Designing a minibinder against a Spirochaetota Hpt domain

The target was an Hpt domain-containing protein from Spirochaetota, and the sequence used may represent just one domain of it. The binding site was mostly helical, with a hydrophobic patch bordered by acidic and basic side chains.

Target sequence: MMTVNTAEALARLDDDREIYEELIEAFLQDSPADMNNLRTAVSALDMVKIAYHAHKIKGAALTLGAERLSNCAEILEKAARKEEAADYPALFRDMEAEYTTAAEELASFNRSR

Starting minibinder, 69 residues: MSEEELRRALYRPILPLLIRELFSYLFYVSLPARDAIDDGDDDEVVKEIHFRAQRDYVPIIQRMRSLFQ

Predicted starting complex, target first:
Amino acid sequence: MMTVNTAEALARLDDDREIYEELIEAFLQDSPADMNNLRTAVSALDMVKIAYHAHKIKGAALTLGAERLSNCAEILEKAARKEEAADYPALFRDMEAEYTTAAEELASFNRSR
Amino acid sequence: MSEEELRRALYRPILPLLIRELFSYLFYVSLPARDAIDDGDDDEVVKEIHFRAQRDYVPIIQRMRSLFQ
């Protein structure tokens, strides 16, 4: 079962596949750097940067229909904003797993005409 | 090449960039999320701001695309 709800995401875009596919392409192009920046911020426990990069991925995931990724990003963002005592590496690993799954599903969507 | 064909050739490559820029603005903190985050923990407000902006961007993009056809 796919984790990305492409039908719901398309519906929010007026079923405009050209827009959706372009957004997927932009996400796949830009998100590896965002994930690397987030990884570095987590290693440094830089709460401002953790919140910033997690927020960015959350927004893209919401638009694309990647709800599980969005939820993981939200948890990490909120923990960082509140400066909670949390296992930030574990929260990032959960997010990274969902990112990998969502990115593969989105790439597959663009390959299937 | 007609004037219309030249205009289309110059502006059609801009549409993907416009799509990316408008949604990049939505994805980053510079439009809806900064104010909502400052208000605290209401995730439903953040989502509503996000999806409302998205709903507004779509017809803008569609209109721009029709101008290039």

All structures and outcomes here are predictions, with no affinity measurements behind them.

In the starting model, the binder's first helix laid Ile19, Phe23 and Phe27 across a patch that included target Leu13, Ile19, Leu23, Ala60 and Thr63. After a connecting loop, the second helix ran from target Lys78, past Leu62 and Leu13, to the acidic Asp14, Asp16 and Glu18. Each variant was made from the best design so far and compared with it.

1. The pair p.Phe23Met and p.Gln62Tyr ranked far worse than the starting design. Binder Phe23 had nestled among target Leu13, Ile19, Leu23 and Thr63, while binder Gln62 had hydrogen-bonded to target Asp14 and Asp16. The variant could not be placed reliably on the target. Flexible methionine may have filled the patch less well than a ring, or tyrosine may have been too bulky for the acidic loop.

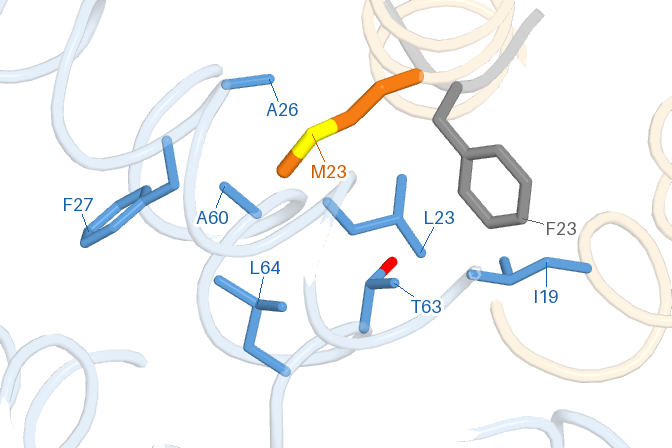
The p.Phe23Met site, with the old side chain gray, the new one orange, and target residues including Ile19, Leu23 and Thr63 blue. Throughout, dashed lines are the polar contacts of just the one model drawn; the text follows the consensus of the predictions, so the two can differ.

2. Combining p.Asp43Arg and p.Arg65Tyr, at opposite ends of the second helix, gave a poorer predicted binder. Arg43 exchanged aspartate's salt bridge to target Lys78 for one to Glu74, adding a hydrogen bond to Asn71. Binder Tyr65 rested against target Glu18 and Ile19 but lacked arginine's salt bridges to Asp16 and Glu18. That loss may have outweighed the new contacts, although neither mutation was tested alone.

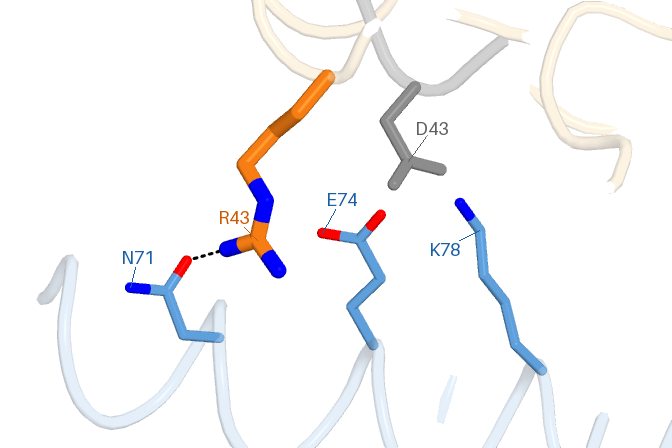
Binder p.Asp43Arg beside target Asn71, Glu74 and Lys78.

3. Together, p.Phe23His and p.Gln62Tyr were predicted to destabilize the complex greatly. No dependable binding mode emerged. Histidine kept a ring at binder position 23, but a polar one, plausibly ill suited to target Ile19 and Leu23. Because variant 1 also carried Tyr62, losing glutamine's hydrogen bonds could equally explain both results.

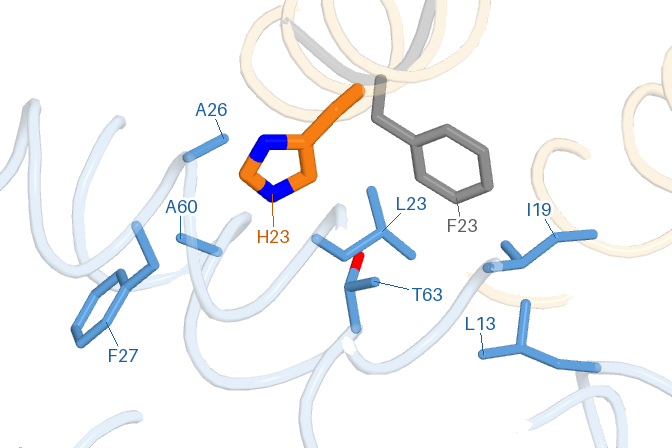
Binder p.Phe23His among target Leu13, Ile19, Leu23 and Thr63.

4. With p.Lys47Arg and p.Gln54Arg, the design ranked far worse. On the binder's second helix, Lys47 had leaned on target Leu62, and Gln54 had touched target Leu13 and hydrogen-bonded to Thr63. The new arrangement was too uncertain to read. A long cation at position 54 may have been a poor fit for a largely uncharged surface next to target Arg12.

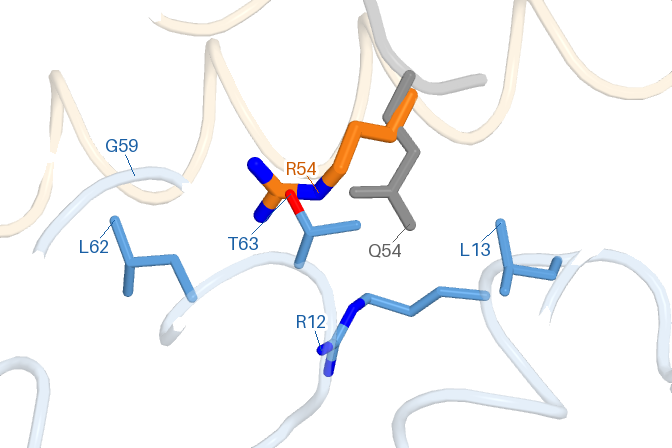
Binder p.Gln54Arg with target Arg12, Leu13, Leu62 and Thr63.

5. The variant carrying p.Arg20Ser and p.Ala33Leu was a much poorer predicted binder. Arg20, on the binder's first helix, had formed a salt bridge with target Glu22, hydrogen-bonded to Gln29 and covered Ala26. Binder Ala33, in the loop, had made no lasting contact. The modelled complex was unreliable, but serine's lack of reach and charge offered a reasonable explanation.

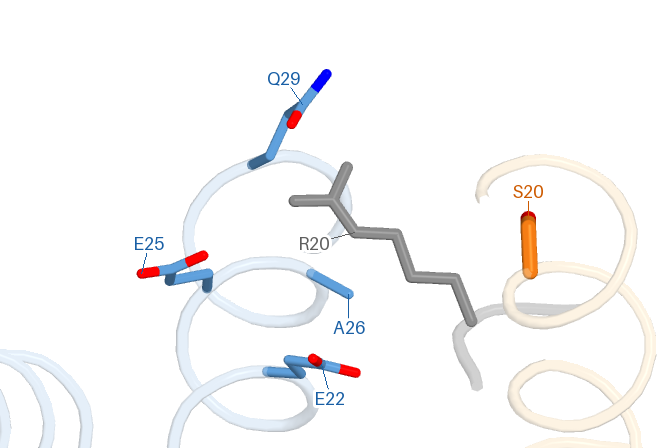
Binder p.Arg20Ser opposite target Glu22, Ala26 and Gln29.

6. Introducing p.Tyr28Phe and p.Ile37Leu left the ranking about the same. Binder Tyr28 had lain against target Tyr52 and Lys56, hydrogen-bonding to the latter, and phenylalanine kept none of this. Neither residue at loop position 37 engaged the target consistently. The tyrosine's contacts therefore seemed dispensable, but the starting design was retained.

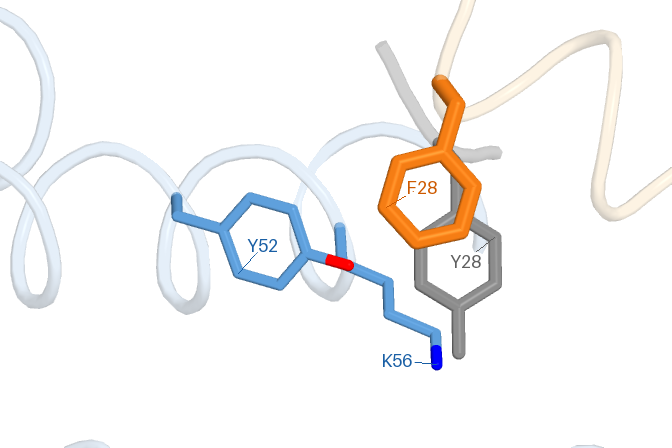
Binder p.Tyr28Phe near target Tyr52 and Lys56.

7. Mutations p.Leu26Trp and p.Val58Ala were predicted to be strongly destabilizing. Binder Val58 had made hydrophobic contact with target Leu13, whereas binder Leu26 had no regular partner on the target. Alanine may have left a gap, or tryptophan may have crowded its neighbours. Without a trustworthy model of the complex, these possibilities could not be separated.

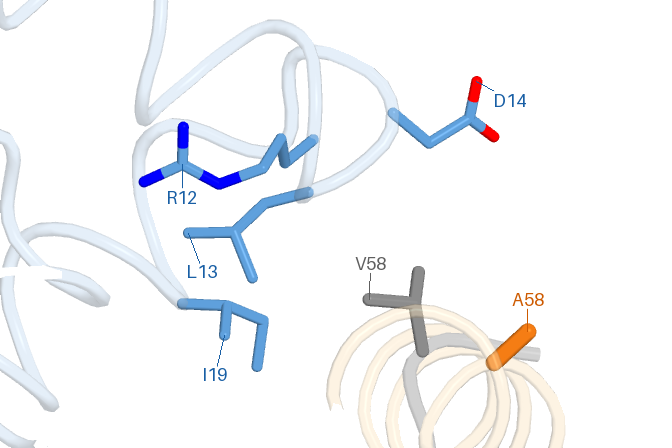
Binder p.Val58Ala with target Arg12, Leu13, Asp14 and Ile19.

8. Predicted binding was essentially unchanged by p.Asp41Asn and p.Phe51Met. Neutral Asn41 lost the binder loop's salt bridge to target Lys82, while binder Met51 preserved the ring's contacts with target Arg12 and Leu62. Salt bridges also appeared from binder Arg34 and Lys47 to target Glu77 and Glu74, respectively, perhaps compensating. Neither mutation was kept.

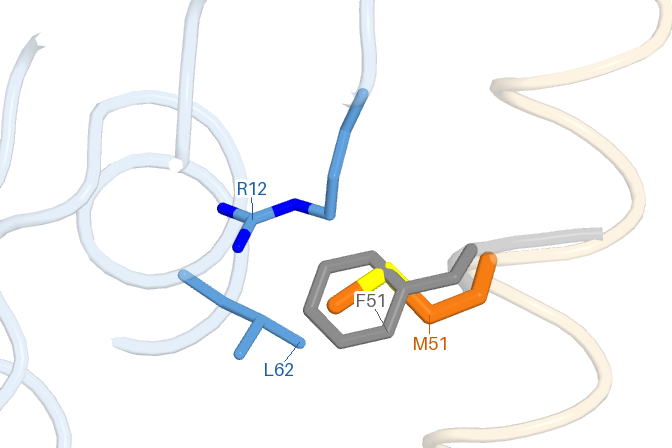
Binder p.Phe51Met beside target Arg12 and Leu62.

9. A design bearing p.Val58Thr and p.Arg65Asn ranked far worse. Its position on the target was unresolved. Threonine introduced a hydroxyl where valine had met target Leu13, and asparagine removed the charge that had paired with target Asp16 and Glu18. Either could have been costly, since both positions had also changed in earlier variants that ranked worse.

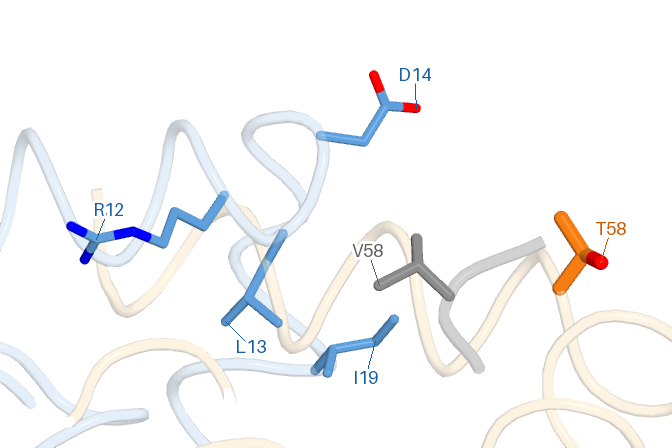
Binder p.Val58Thr, with the variant laid onto the earlier design's pose, near target Arg12, Leu13, Asp14 and Ile19.

10. After p.Tyr28Asp and p.Ile37Asn, the design ranked about level with the start, which remained the best design so far. Binder Asp28 still touched target Lys56 but gave up the hydrogen bond and the contact with Tyr52. Binder Asn37, like isoleucine, found no steady partner. As in variant 6, position 28 appeared not to need tyrosine.

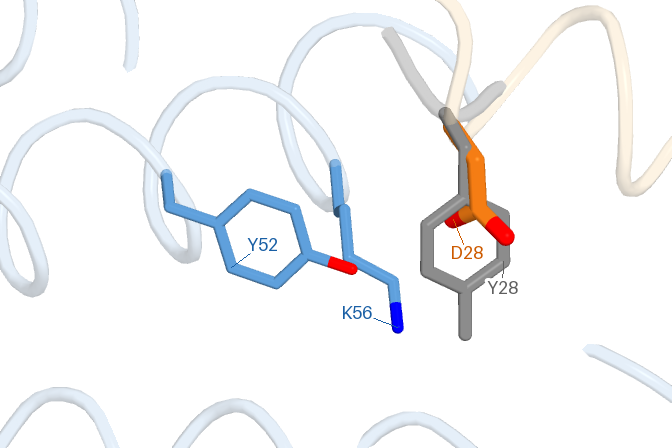
Binder p.Tyr28Asp next to target Tyr52 and Lys56.

11. The loop mutations p.Asp38Gly and p.Asp39Gly were predicted to stabilize the complex greatly, and both were carried forward. Neither position held a target contact before or after. Instead, the first helix repacked: binder Leu22 reached target Leu23, and binder Phe23 left target Leu13 while gaining target Phe27 and Ala60. The binder's own Phe27 lost target Gly59 and Ala60. Glycine may have let the loop bend more freely, or removing the charges may have eased repulsion within this very acidic stretch.

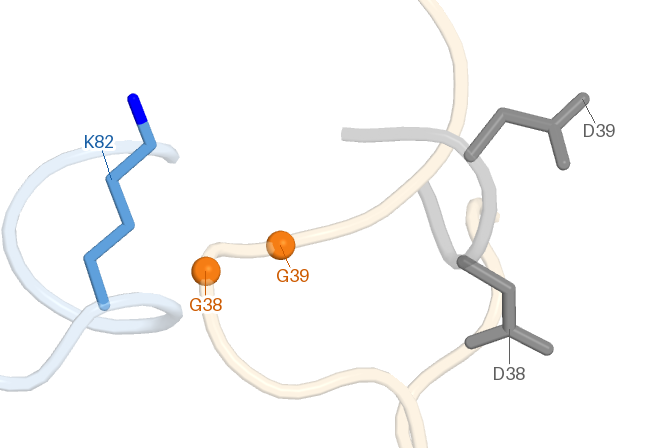
Binder p.Asp38Gly and p.Asp39Gly with target Lys82, the old binder laid onto the new pose.

12. On this new background, p.Leu31Ala and p.Arg34Glu ranked far worse. In the binder loop, Ala31 still touched target His55, and Glu34 ended arginine's close approach to the like-charged target Arg81 without gaining a partner. These local changes did not readily explain the result. Farther away, binder Leu22 lost target Leu23 and binder Phe23 returned from target Phe27 to Leu13, partly reversing the previous repacking.

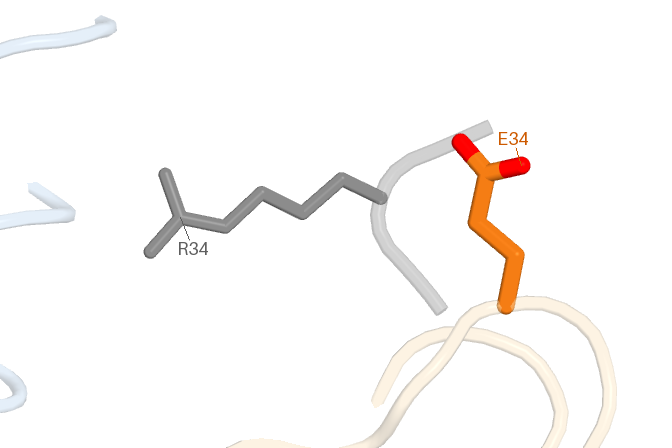
Binder p.Arg34Glu, the old binder laid onto the new pose, with no target residue near enough to draw.

13. Pairing p.Asp43Val with p.Phe68Tyr produced a much poorer predicted binder. Val43 stayed against target Glu74 but lost the salt bridge to Lys78, while binder position 68 remained out of steady contact. Binder Arg20, Leu22 and Phe23 also lost packing with target Glu22, Leu23 and Phe27, respectively. With changes so widespread, the missing salt bridge could not be singled out.

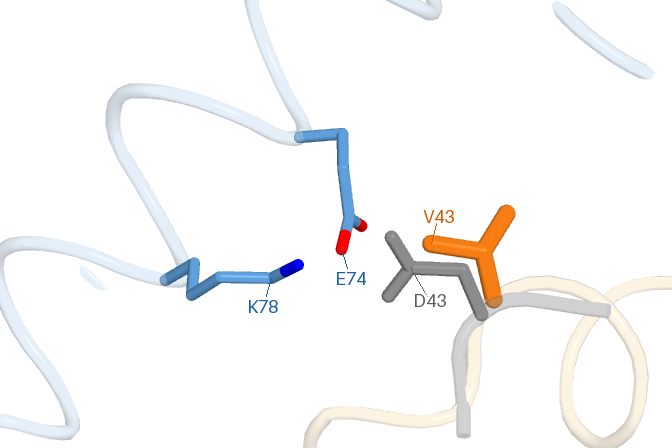
Binder p.Asp43Val facing target Glu74 and Lys78.

14. For p.Leu26Pro with p.Asp43Arg, the prediction was a large destabilization. Binder Leu26 had only grazed target Thr63, and binder Asp43 had paired with target Lys78. No credible docking remained. Proline lacks a backbone amide hydrogen and may have disrupted the first helix, though Arg43 could also have contributed.

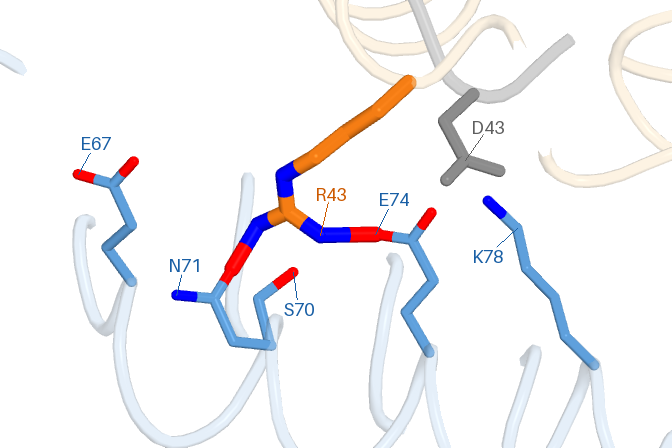
Binder p.Asp43Arg with target Glu67, Asn71, Glu74 and Lys78.

15. The combination of p.Leu31Lys and p.Gln62Ile ranked far below the best design so far. Its contacts could not be assigned with confidence. Lysine brought a charge where binder Leu31 had rested on target His55, and isoleucine could not reproduce glutamine's hydrogen bonds to target Asp14 and Asp16. Along with variants 1 and 3, this suggested a role for binder Gln62 without isolating it.

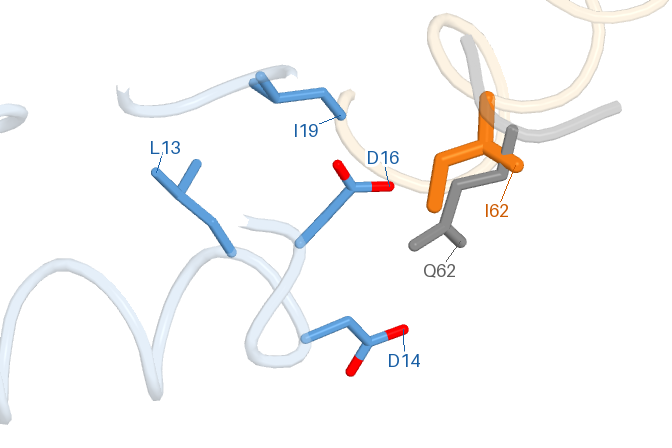
Binder p.Gln62Ile near target Leu13, Asp14, Asp16 and Ile19.

16. Mutations p.Tyr11Trp and p.Arg34Glu gave a better predicted binder, which became the best design so far. Unlike tyrosine, Trp11 on the first helix hydrogen-bonded to target Glu18, presumably through its indole NH. Binder Glu34 removed a positive charge near target Arg81. Binder Leu15 also settled against target Glu18 and Glu22, and binder Arg20 moved its salt bridge from target Glu22 to Asp30, although binder Leu22 lost target Leu23. Since Glu34 was also present in variant 12, relief of repulsion seemed an insufficient explanation by itself.

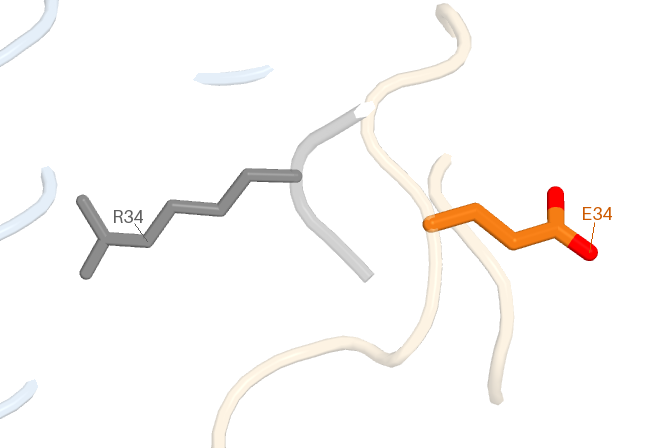
The p.Arg34Glu site, with the old binder laid onto the new pose and no target residue within drawing range.

17. Adding p.Asp43Val and p.Ile60Tyr made little difference to the ranking, and neither was kept. Binder Val43 again touched target Glu74 without bridging to Lys78, and binder position 60 made no consistent contact in either form. The bridge thus appeared expendable in this background, perhaps because valine also removed aspartate's repulsion with target Glu74.

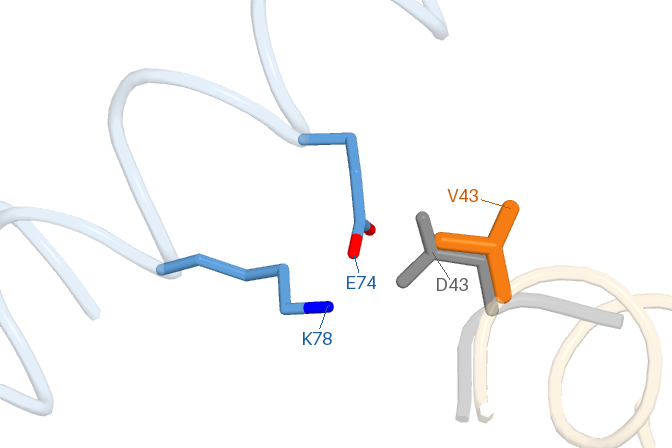
Binder p.Asp43Val alongside target Glu74 and Lys78.

18. The variant with p.Leu31Ala and p.Phe68Tyr was a comparable predicted binder and was not adopted. Shortening binder Leu31 left only a glancing contact with target His55, Tyr68 found no partner, and binder Gln54 gained a hydrogen bond to the backbone of target Arg12. These mutations had appeared in the much poorer variants 12 and 13, so their effects probably depended on the rest of the sequence.

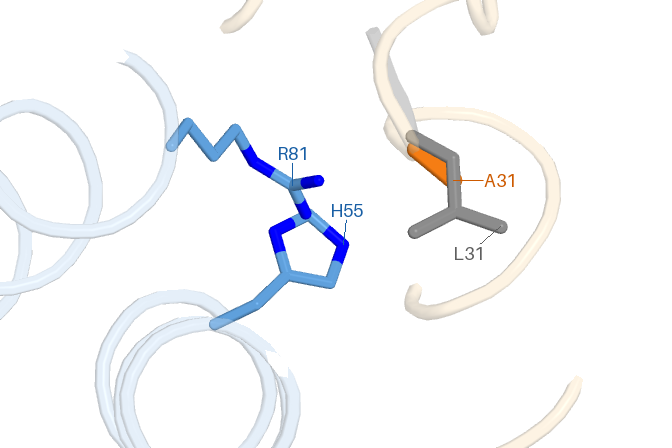
Binder p.Leu31Ala with target His55 and Arg81.

19. With p.Lys47Arg and p.Gln54Leu, the ranking stayed about the same, and the best design so far stood. Binder Arg47 kept its contact with target Leu62 and bridged to Glu67, but approached the like-charged target Arg12. Binder Leu54 traded the hydrogen bond to target Thr63 for nonpolar contact and still touched Leu13. This tolerance pointed to Arg54 as the likelier problem in variant 4, although the backgrounds differed.

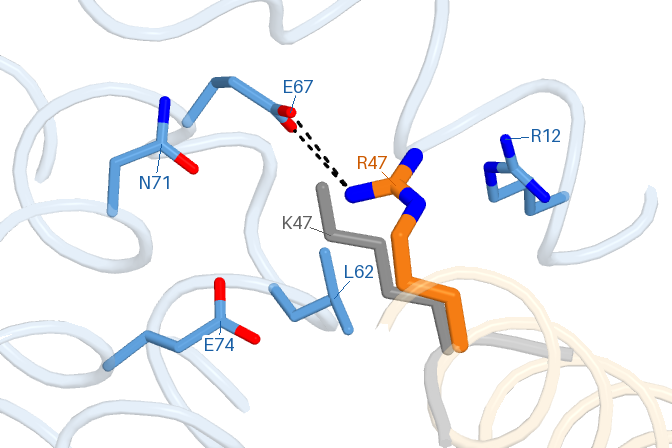
Binder p.Lys47Arg among target Arg12, Leu62 and Glu67.

The best design overall was variant 16, which ranked far better than the start and had a confidently predicted interface. It carried p.Tyr11Trp, p.Arg34Glu, p.Asp38Gly and p.Asp39Gly.

Final sequence: MSEEELRRALWRPILPLLIRELFSYLFYVSLPAEDAIGGGDDDEVVKEIHFRAQRDYVPIIQRMRSLFQ

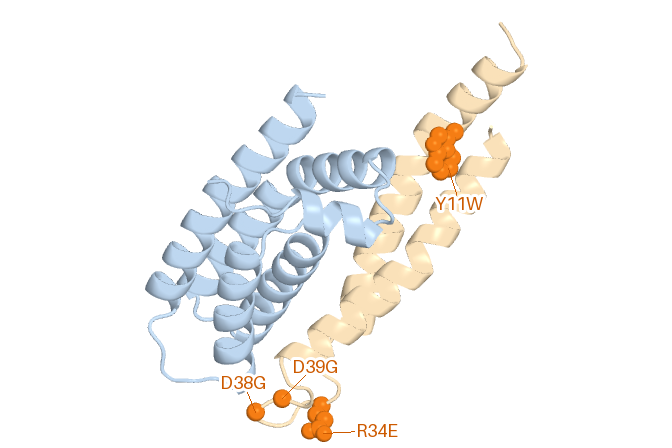
The final complex, with the target pale blue, the binder pale orange and the side chains that differ from the start as orange spheres.

The predictions favored a hydrophobic centre on the binder. On the first helix, Ile19 and aromatic Phe23 covered target Leu23, and binder Phe27 lay against target Tyr52, His55 and Lys56. On the second, Phe51, Val58 and Ile61 met target Leu62, Leu13 and Ile19, respectively, while binder His50 and Gln54 hydrogen-bonded to target Thr63. Methionine at 51 and leucine at 54 were tolerated in the pairs tested.

Along the target's acidic rim, the models favored cations and hydrogen-bond donors: binder Arg20 for target Gln29 and Asp30, Gln62 for Asp14 and Asp16, Arg65 for Asp16 and Glu18, and Trp11 for Glu18. The largest predicted gain came from glycines at binder loop positions 38 and 39, outside direct contact, whereas position 28 was permissive.

Because mutations came in pairs, the warnings remain inferences. The predictions argued against replacing binder Phe23 or Gln62, neutralizing Arg20 or Arg65, making Val58 smaller or polar, placing arginine at 43 or 54, and putting proline or tryptophan at 26.